# Mutating a nanobody against a Deinococcus EF-Tu domain protein

The target was the translation elongation factor EFTu/EF1A C-terminal domain-containing protein from Deinococcus.

Target sequence: MQENRGKEQPDVAAEISYLSPDRGRKSGIQSGAWSHLHYQNETWHVWQHFKDTAWVWPGETHTVYLSFQYPLLQVGRLDVGTTFVLVEGARVVAYGKVTQLLHLAENTEQQRTSPFQEVQE

Starting nanobody sequence: QVQLQESGGGLVQAGGSLRLSCAASGSISDTDIMTWYRQAPGKQREWVATMYSEEFINYASSVEGRFTLSRDNAKNTVYLQMNSLKPEDTAVYYCNLWQDGRSYWGQGTQVTVSS

A model of the two together, with the target as the first chain:
Amino acid sequence: MQENRGKEQPDVAAEISYLSPDRGRKSGIQSGAWSHLHYQNETWHVWQHFKDTAWVWPGETHTVYLSFQYPLLQVGRLDVGTTFVLVEGARVVAYGKVTQLLHLAENTEQQRTSPFQEVQE
Amino acid sequence: QVQLQESGGGLVQAGGSLRLSCAASGSISDTDIMTWYRQAPGKQREWVATMYSEEFINYASSVEGRFTLSRDNAKNTVYLQMNSLKPEDTAVYYCNLWQDGRSYWGQGTQVTVSS
Repeated sequence: MQENRGKEQPDVAAEISYLSPDRGRKSGIQSGAWSHLHYQNETWHVWQHFKDTAWVWPGETHTVYLSFQYPLLQVGRLDVGTTFVLVEGARVVAYGKVTQLLHLAENTEQQRTSPFQEVQE
Repeated sequence: QVQLQESGGGLVQAGGSLRLSCAASGSISDTDIMTWYRQAPGKQREWVATMYSEEFINYASSVEGRFTLSRDNAKNTVYLQMNSLKPEDTAVYYCNLWQDGRSYWGQGTQVTVSS
């Protein structure tokens, strides 16, 4: 089962700059949001969590905790300094850069030890 | 529909430089994402570098400090400047454009670095 781990055990921290409303979203994003992250020509599902606020707004820059649906698939590709975008459909809504590898390695071990049962629960 | 054409490959001695170009048949905008990959014979395709914007560029560790991405939107072209080339850089280099949720690939250009 791939749970939203962002409240307790995020994979990474990133600095994310959300585009202004004329280019990106017209409304805020609530902590815990399910989002699409694009890097190295692939798009991944993530949860965004904001430690000190419930909402972030277009035009702002924040430190954001990210939890991938499949953290195992990020090993060897995602590191401190890796840049990415957040997308909604075809629209880029934010630019980001990984600043810390928090629990990514630990979370990949959990996924690796339960490969056939990860989505059953 | 966009077509991509790579050019600038060739044979070069180790330590030399090459500049690859990737020309697009349509306009390239600030929200388009350009990526270079390479593939050596018998190996899997390897990510080289991605430009998300002129200020948000990422490089594979094997090329960082030696390769530089840039773009010229007026010419609809992205460049990969390759300096301090090593024999390990020998490969067919492919550019990729991610535009409006779609991925487009070029045909590739051969780079051969002799020792």

All structures and outcomes described here were computed predictions, and none was measured in an experiment.

## 1. Tyr52 to Phe

The first mutant changed Tyr52 to Phe in the nanobody's CDR2. The tyrosine lay against the target's Thr83, Phe84 and Val85 and hydrogen-bonded to the Thr83 backbone.

In predicted binding, the advantage went to the starting design, which remained the baseline. The mutant could not be placed reliably on the target. Phenylalanine lacks only the hydroxyl, which suggested that the hydrogen bond mattered.

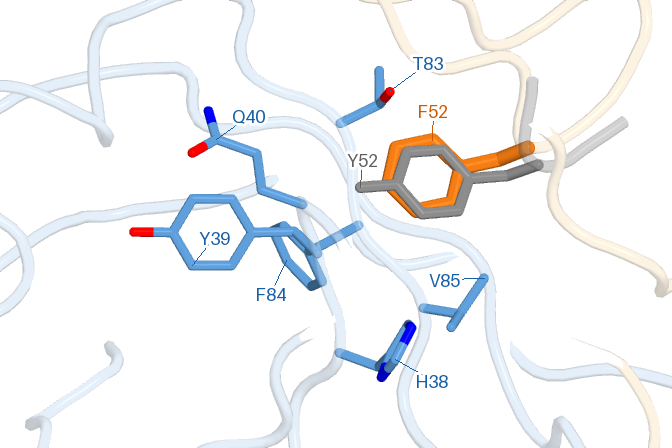
Tyr52 to Phe, with the old side chain in gray, the new one in orange and target residues, including Thr83, Phe84 and Val85, in blue. Each close-up shows one of several predicted models, with close polar atoms joined by dashes; some don't hold up in repeat predictions, and the text doesn't count them.

## 2. Phe56 to Tyr and Ile57 to Leu

This CDR2 mutant paired Phe56 to Tyr with Ile57 to Leu. Phe56 rested on the target's Thr83, Tyr95 and Gly96, while Ile57 had no consistent contact.

With both mutations present, the nanobody's hold was predicted to tighten, and this became the baseline. Tyr56 kept the ring's contacts and added a hydrogen bond to target Ser17, and the Leu57 backbone bonded to target Thr83. Elsewhere, target Tyr95 gained a bond from the nanobody's Asp30 backbone and packing from its Tyr52, while nanobody Thr31 met target Val92. The added bonds probably helped, though neither mutation was tested alone.

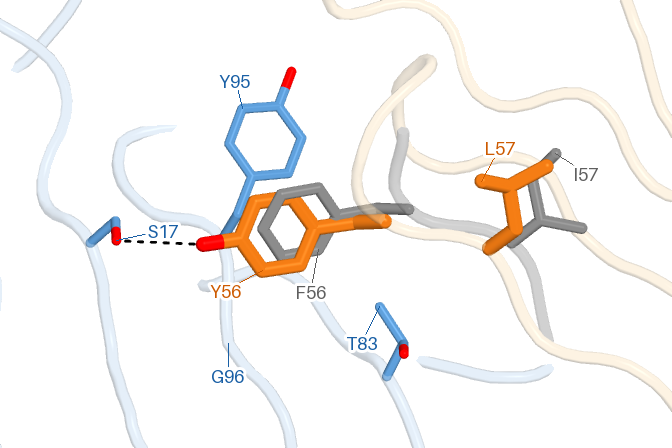
Phe56 to Tyr and Ile57 to Leu, with target Ser17, Thr83, Tyr95 and Gly96.

## 3. Ser53 to Trp and Tyr56 to Leu

Ser53 to Trp enlarged a residue touching target Tyr95, and Tyr56 to Leu removed the ring that reached target Ser17.

The model indicated a far weaker interface, so the baseline stayed. No dependable binding position emerged. Crowding by tryptophan or loss of the flat ring at 56 could have been responsible.

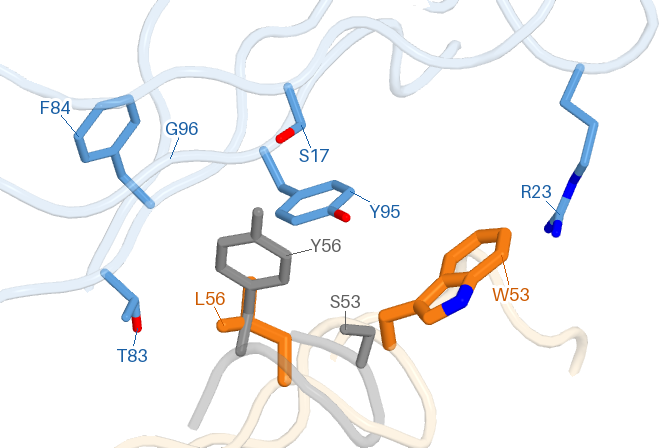
Ser53 to Trp and Tyr56 to Leu, near target Ser17, Arg23, Thr83 and Tyr95.

## 4. Asn96 to Thr and Asp100 to Trp

In CDR3, Asn96 to Thr came with Asp100 to Trp. The original residues only grazed the target's Asn41 and Ala90, respectively.

Predicted binding favored the baseline by a wide margin. The mutant's placement was too uncertain for contacts to explain why.

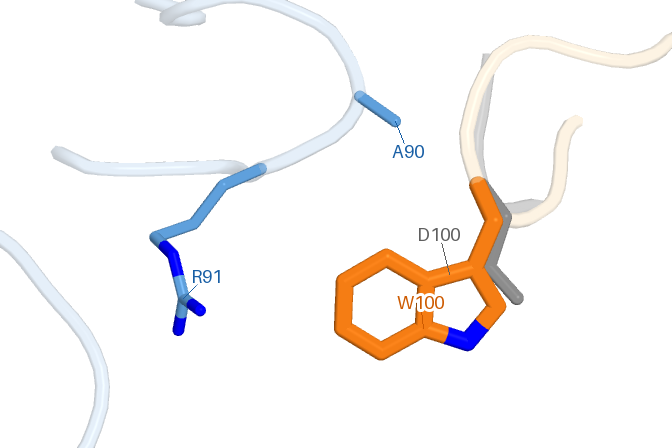
Asp100 to Trp, beside target Ala90 and Arg91.

## 5. Tyr52 to Ser and Tyr56 to Phe

Tyr52 to Ser was combined with Tyr56 to Phe. In this baseline, Tyr52 touched the target's Tyr39, Thr83, Phe84, Val85 and Tyr95 and bonded to its Gln40 and Thr83 backbones. Tyr56 bonded to target Ser17.

With these mutations, the hold was expected to loosen, and neither was kept. Ser52 made only glancing contacts, Phe56 retained its packing without the hydrogen bond, and Leu57 lost its backbone bond to target Thr83. Serine was probably too short to engage this surface, and the missing hydroxyl at 56 may have added to the cost.

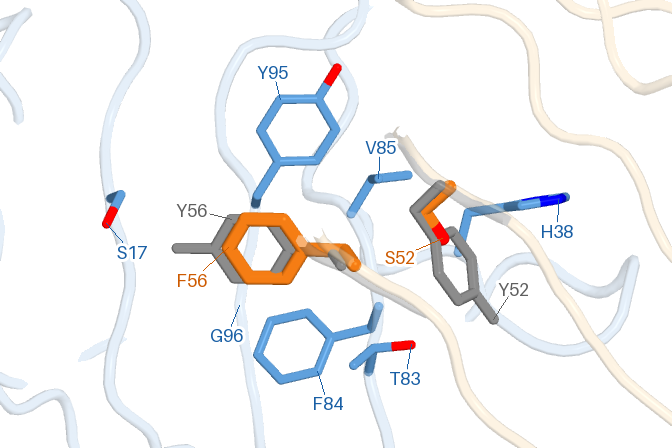
Tyr52 to Ser and Tyr56 to Phe, with target Ser17, Thr83, Val85 and Tyr95.

## 6. Ser53 to Asn and Trp98 to His

Ser53 to Asn, beside target Tyr95, accompanied Trp98 to His in CDR3. The tryptophan lay against the target's His38 and Val87.

In the model, the pair greatly weakened the interface and was dropped. No reliable complex was obtained. Histidine, being smaller and more polar, may have failed to cover the surface under the tryptophan.

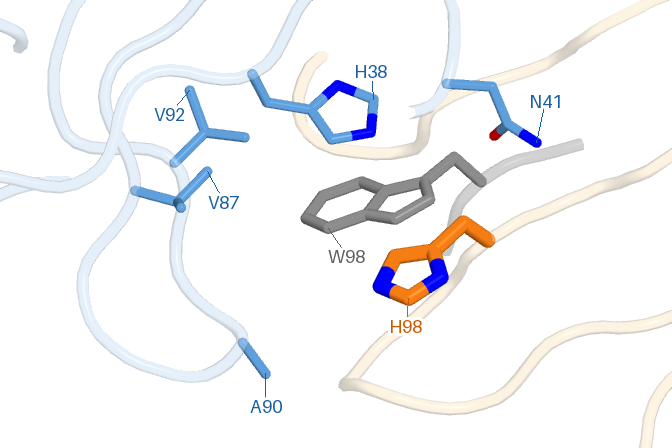
Trp98 to His, near target His38, Asn41 and Val87.

## 7. Tyr52 to Asn

Tyr52 to Asn put a small amide in place of the ring that bridged the target's Gln40 loop and Thr83 strand.

Against the baseline, the predicted advantage went to the mutant, which was carried forward. Asn52 hydrogen-bonded to target Thr83 and still contacted the target's Thr83, Phe84, Val85 and Tyr95, although the nanobody's Leu57 backbone bond disappeared. A polar group able to reach target Thr83 seemed to matter more than a ring: tyrosine and asparagine supplied one, whereas phenylalanine and serine did not.

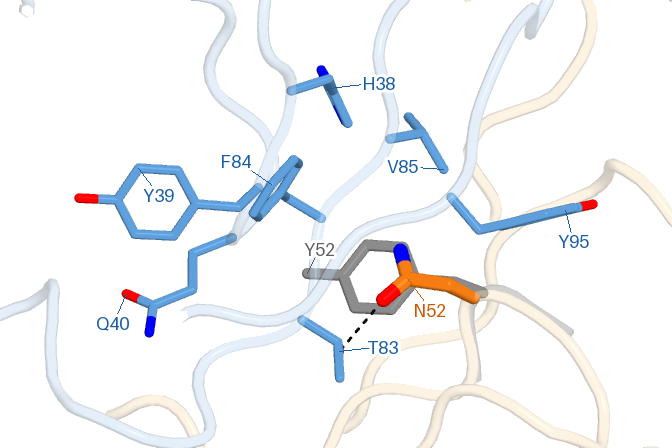
Tyr52 to Asn, with target Gln40, Thr83, Phe84, Val85 and Tyr95.

## 8. Asn52 to Asp and Asn58 to Phe

Asn52 to Asp and Asn58 to Phe replaced two hydrogen-bonding partners of target Thr83. Asn58 bonded to its backbone and sat against both it and target Thr82.

With both present, the predicted hold loosened sharply, and the baseline stood. The mutant had no trustworthy placement. Neither a charged aspartate nor a phenylalanine side chain can donate a hydrogen bond, so either might have broken the link to this strand.

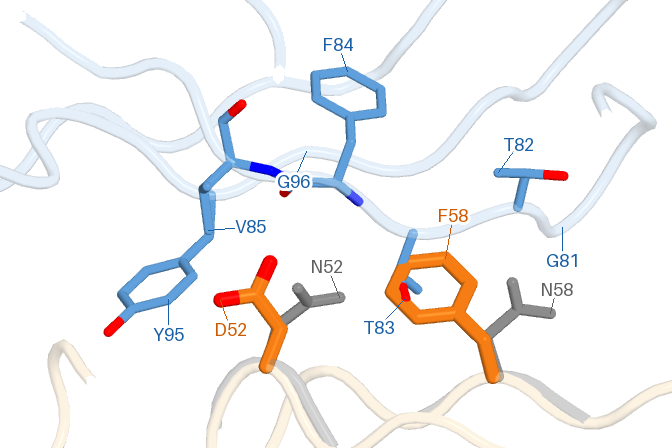
Asn52 to Asp and Asn58 to Phe, overlaid on the earlier design's pose, near target Thr82, Thr83 and Val85.

## 9. Ser53 to Asn

Ser53 to Asn was now made alone, at the contact with target Tyr95.

The modelled interface was about as strong as before, and serine was retained. Asn53 touched the same tyrosine. This tolerance pointed to Trp98 to His as the likelier problem in mutant 6, although the baseline had since changed.

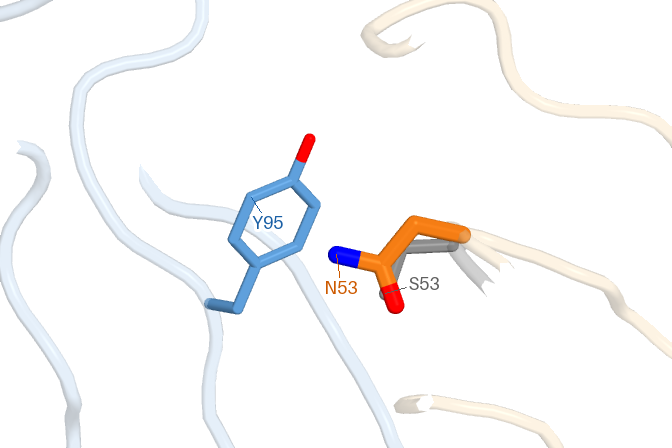
Ser53 to Asn, beside target Tyr95.

## 10. Asn58 to Trp

Asn58 to Trp replaced the amide that lay on target Thr82 and Thr83 and bonded to the latter's backbone.

The baseline held a large advantage in predicted binding. No convincing arrangement was found for the mutant. A bulky ring probably did not fit this close to the target strand, which would also agree with mutant 8.

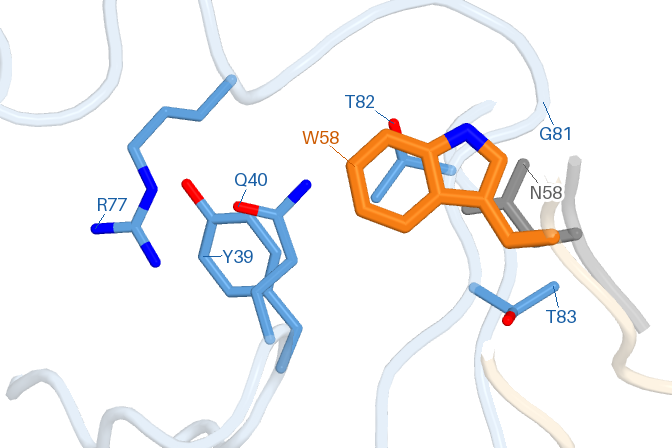
Asn58 to Trp, near target Gly81, Thr82 and Thr83.

## 11. Ser103 to Ile

Ser103 to Ile changed a CDR3 residue that hydrogen-bonded to target Asn41.

With isoleucine there, the hold was predicted to loosen greatly, so serine stayed. Ile103 still touched target Asn41 but made no hydrogen bond. Covering a polar amide with hydrocarbon, while removing its partner, was the likely cost.

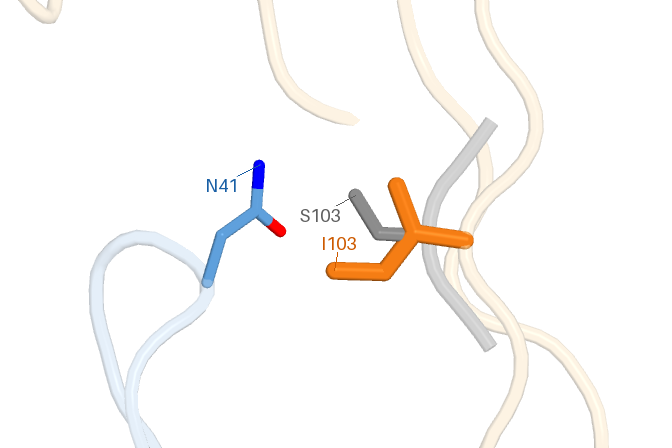
Ser103 to Ile, beside target Asn41.

## 12. Tyr56 to Trp

Tyr56 to Trp enlarged the ring that covered the target's Thr83, Tyr95 and Gly96 and bonded to its Ser17.

The model showed essentially no change in interface strength, and tyrosine was kept. Trp56 gave up target Ser17 and Thr83, stayed on Tyr95 and Gly96, and reached Lys97. The new packing may have offset the lost bond.

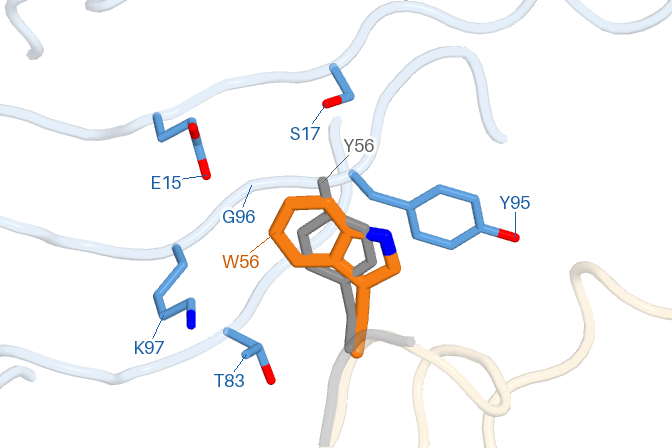
Tyr56 to Trp, with target Ser17, Tyr95, Gly96 and Lys97.

## 13. Ile33 to Val

Ile33 to Val shortened a CDR1 side chain resting on target Val85.

The computed comparison favored keeping the baseline. Val33 still touched the same residue, and nanobody Tyr56 gained contact with target Lys97. The contacts did not explain the loss, though valine may have fitted less snugly.

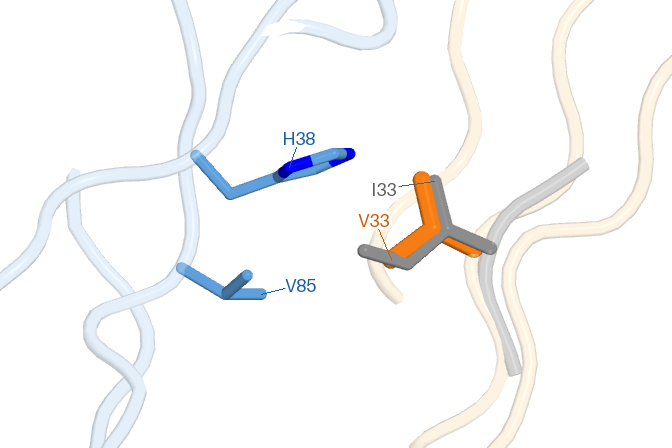
Ile33 to Val, with target His38 and Val85.

## 14. Trp98 to Gln and Gly101 to Val

Trp98 to Gln removed the ring lying on target His38 and Val87, while Gly101 to Val added bulk where CDR3 brushed target Ala90.

Together they were predicted to loosen the hold severely and were discarded. The bound position was uncertain. As in mutant 6, losing tryptophan was a plausible cause, but replacing a flexible glycine could also have distorted the loop.

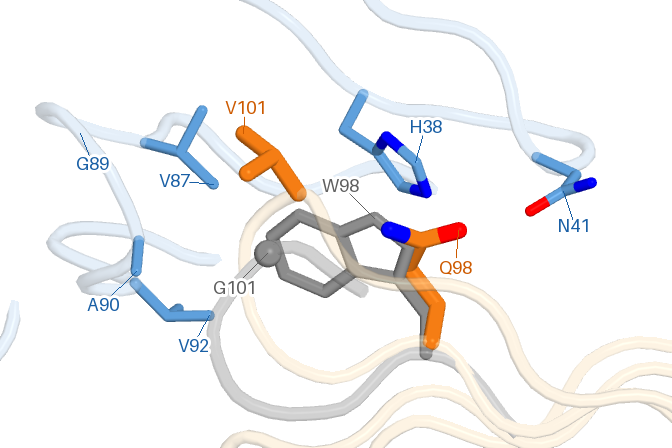
Trp98 to Gln and Gly101 to Val, overlaid on the earlier design's pose, near target His38, Val87 and Ala90.

## 15. Asn58 to Val and Ser103 to Arg

Asn58 to Val and Ser103 to Arg replaced residues that hydrogen-bonded to the target's Thr83 and Asn41, respectively.

The modelled interface was much weaker, leaving the baseline in place. New contacts could not be read reliably. Valine's side chain cannot hydrogen-bond, and arginine may have been too long for serine's site, so both were suspect.

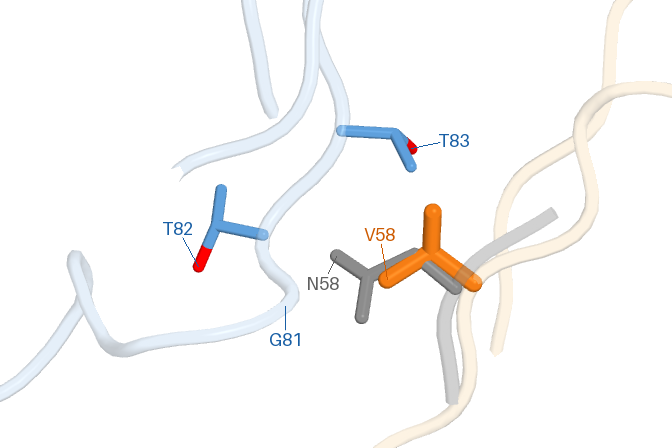
Asn58 to Val, overlaid on the earlier design's pose, with target Gly81, Thr82 and Thr83.

## 16. Thr31 to Leu and Tyr56 to Phe

Thr31 to Leu altered the CDR1 contact with target Val92, and Tyr56 to Phe removed the hydroxyl that bonded to target Ser17.

The predicted advantage lay with the baseline. Leu31 only skimmed the target's Leu19, Arg23, Val92 and Tyr95, while Phe56 kept its packing but lost the bond. Either change could have accounted for the decline.

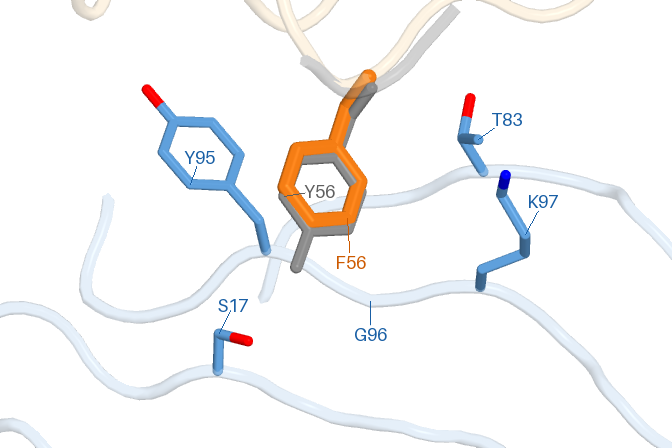
Tyr56 to Phe, with target Ser17, Thr83, Tyr95 and Gly96.

## 17. Asn58 to Ser and Asn96 to Ser

Asn58 to Ser and Asn96 to Ser shortened two polar side chains. Asn58 bonded to the target's Thr83 backbone, whereas Asn96 scarcely reached target Asn41.

With both serines present, the hold was predicted to tighten, and the mutant became the baseline. Ser58 bonded to and rested on target Thr83. Target Asn41 gained hydrogen bonds from the nanobody's Ser96 and Tyr37, along with packing from framework residues Tyr37 and Trp105. Smaller side chains may have let that target loop settle closer, though the credit belonged to the pair.

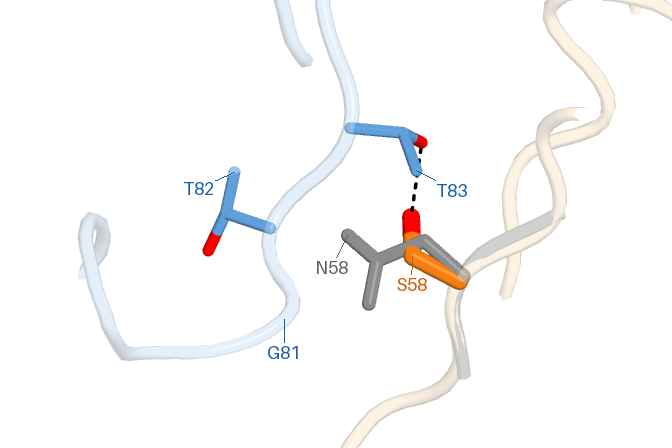
Asn58 to Ser, with target Gly81, Thr82 and Thr83.

## 18. Leu57 to Pro

Leu57 to Pro changed a CDR2 residue that by now made only faint contact with target Thr83.

According to the model, the interface weakened greatly, and leucine was retained. Pro57 made a similarly faint contact, but nanobody Asn52 lost its packing against target Thr83. Proline restricts the backbone and may have shifted the surrounding CDR2 residues.

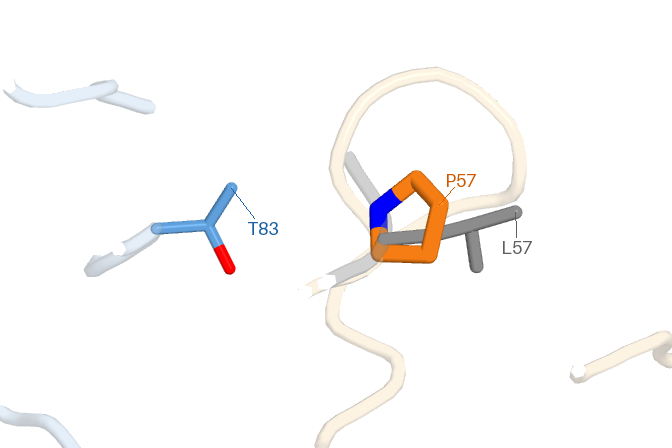
Leu57 to Pro, beside target Thr83.

## The final design and what the target wants

The best design was mutant 17, predicted to bind far better than the start. It carried Tyr52 to Asn, Phe56 to Tyr, Ile57 to Leu, Asn58 to Ser and Asn96 to Ser.

Final nanobody sequence: QVQLQESGGGLVQAGGSLRLSCAASGSISDTDIMTWYRQAPGKQREWVATMNSEEYLSYASSVEGRFTLSRDNAKNTVYLQMNSLKPEDTAVYYCSLWQDGRSYWGQGTQVTVSS

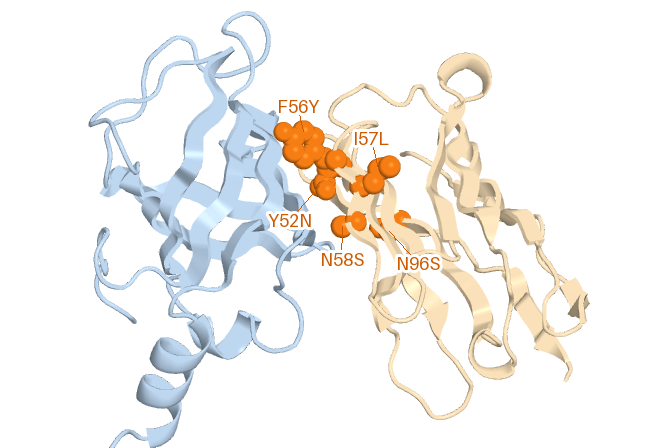
The whole final complex, with the target in pale blue, the nanobody in pale orange and side chains that differ from the start as orange spheres.

The predictions favored compact, neutral hydrogen-bonding side chains around two target residues. Target Thr83 was served by the nanobody's Asn52 and Ser58, and target Asn41 by its Ser96 and Ser103. Framework residues Tyr37, Trp47 and Trp105 supported the target's Gln40 and Asn41.

Around these polar sites, the predictions favored tyrosine or tryptophan at nanobody position 56 over target Tyr95 and Gly96, Ile33 on target Val85, and probably Trp98 on target His38 and Val87. Nanobody position 53 accepted serine or asparagine.

In the nanobody, they disfavored phenylalanine at 52, a bulky ring at 58, isoleucine at 103, valine at 33 and proline at 57. Replacing Trp98 or enlarging residues 100 and 101 also looked risky, although those mutations were tried only in pairs.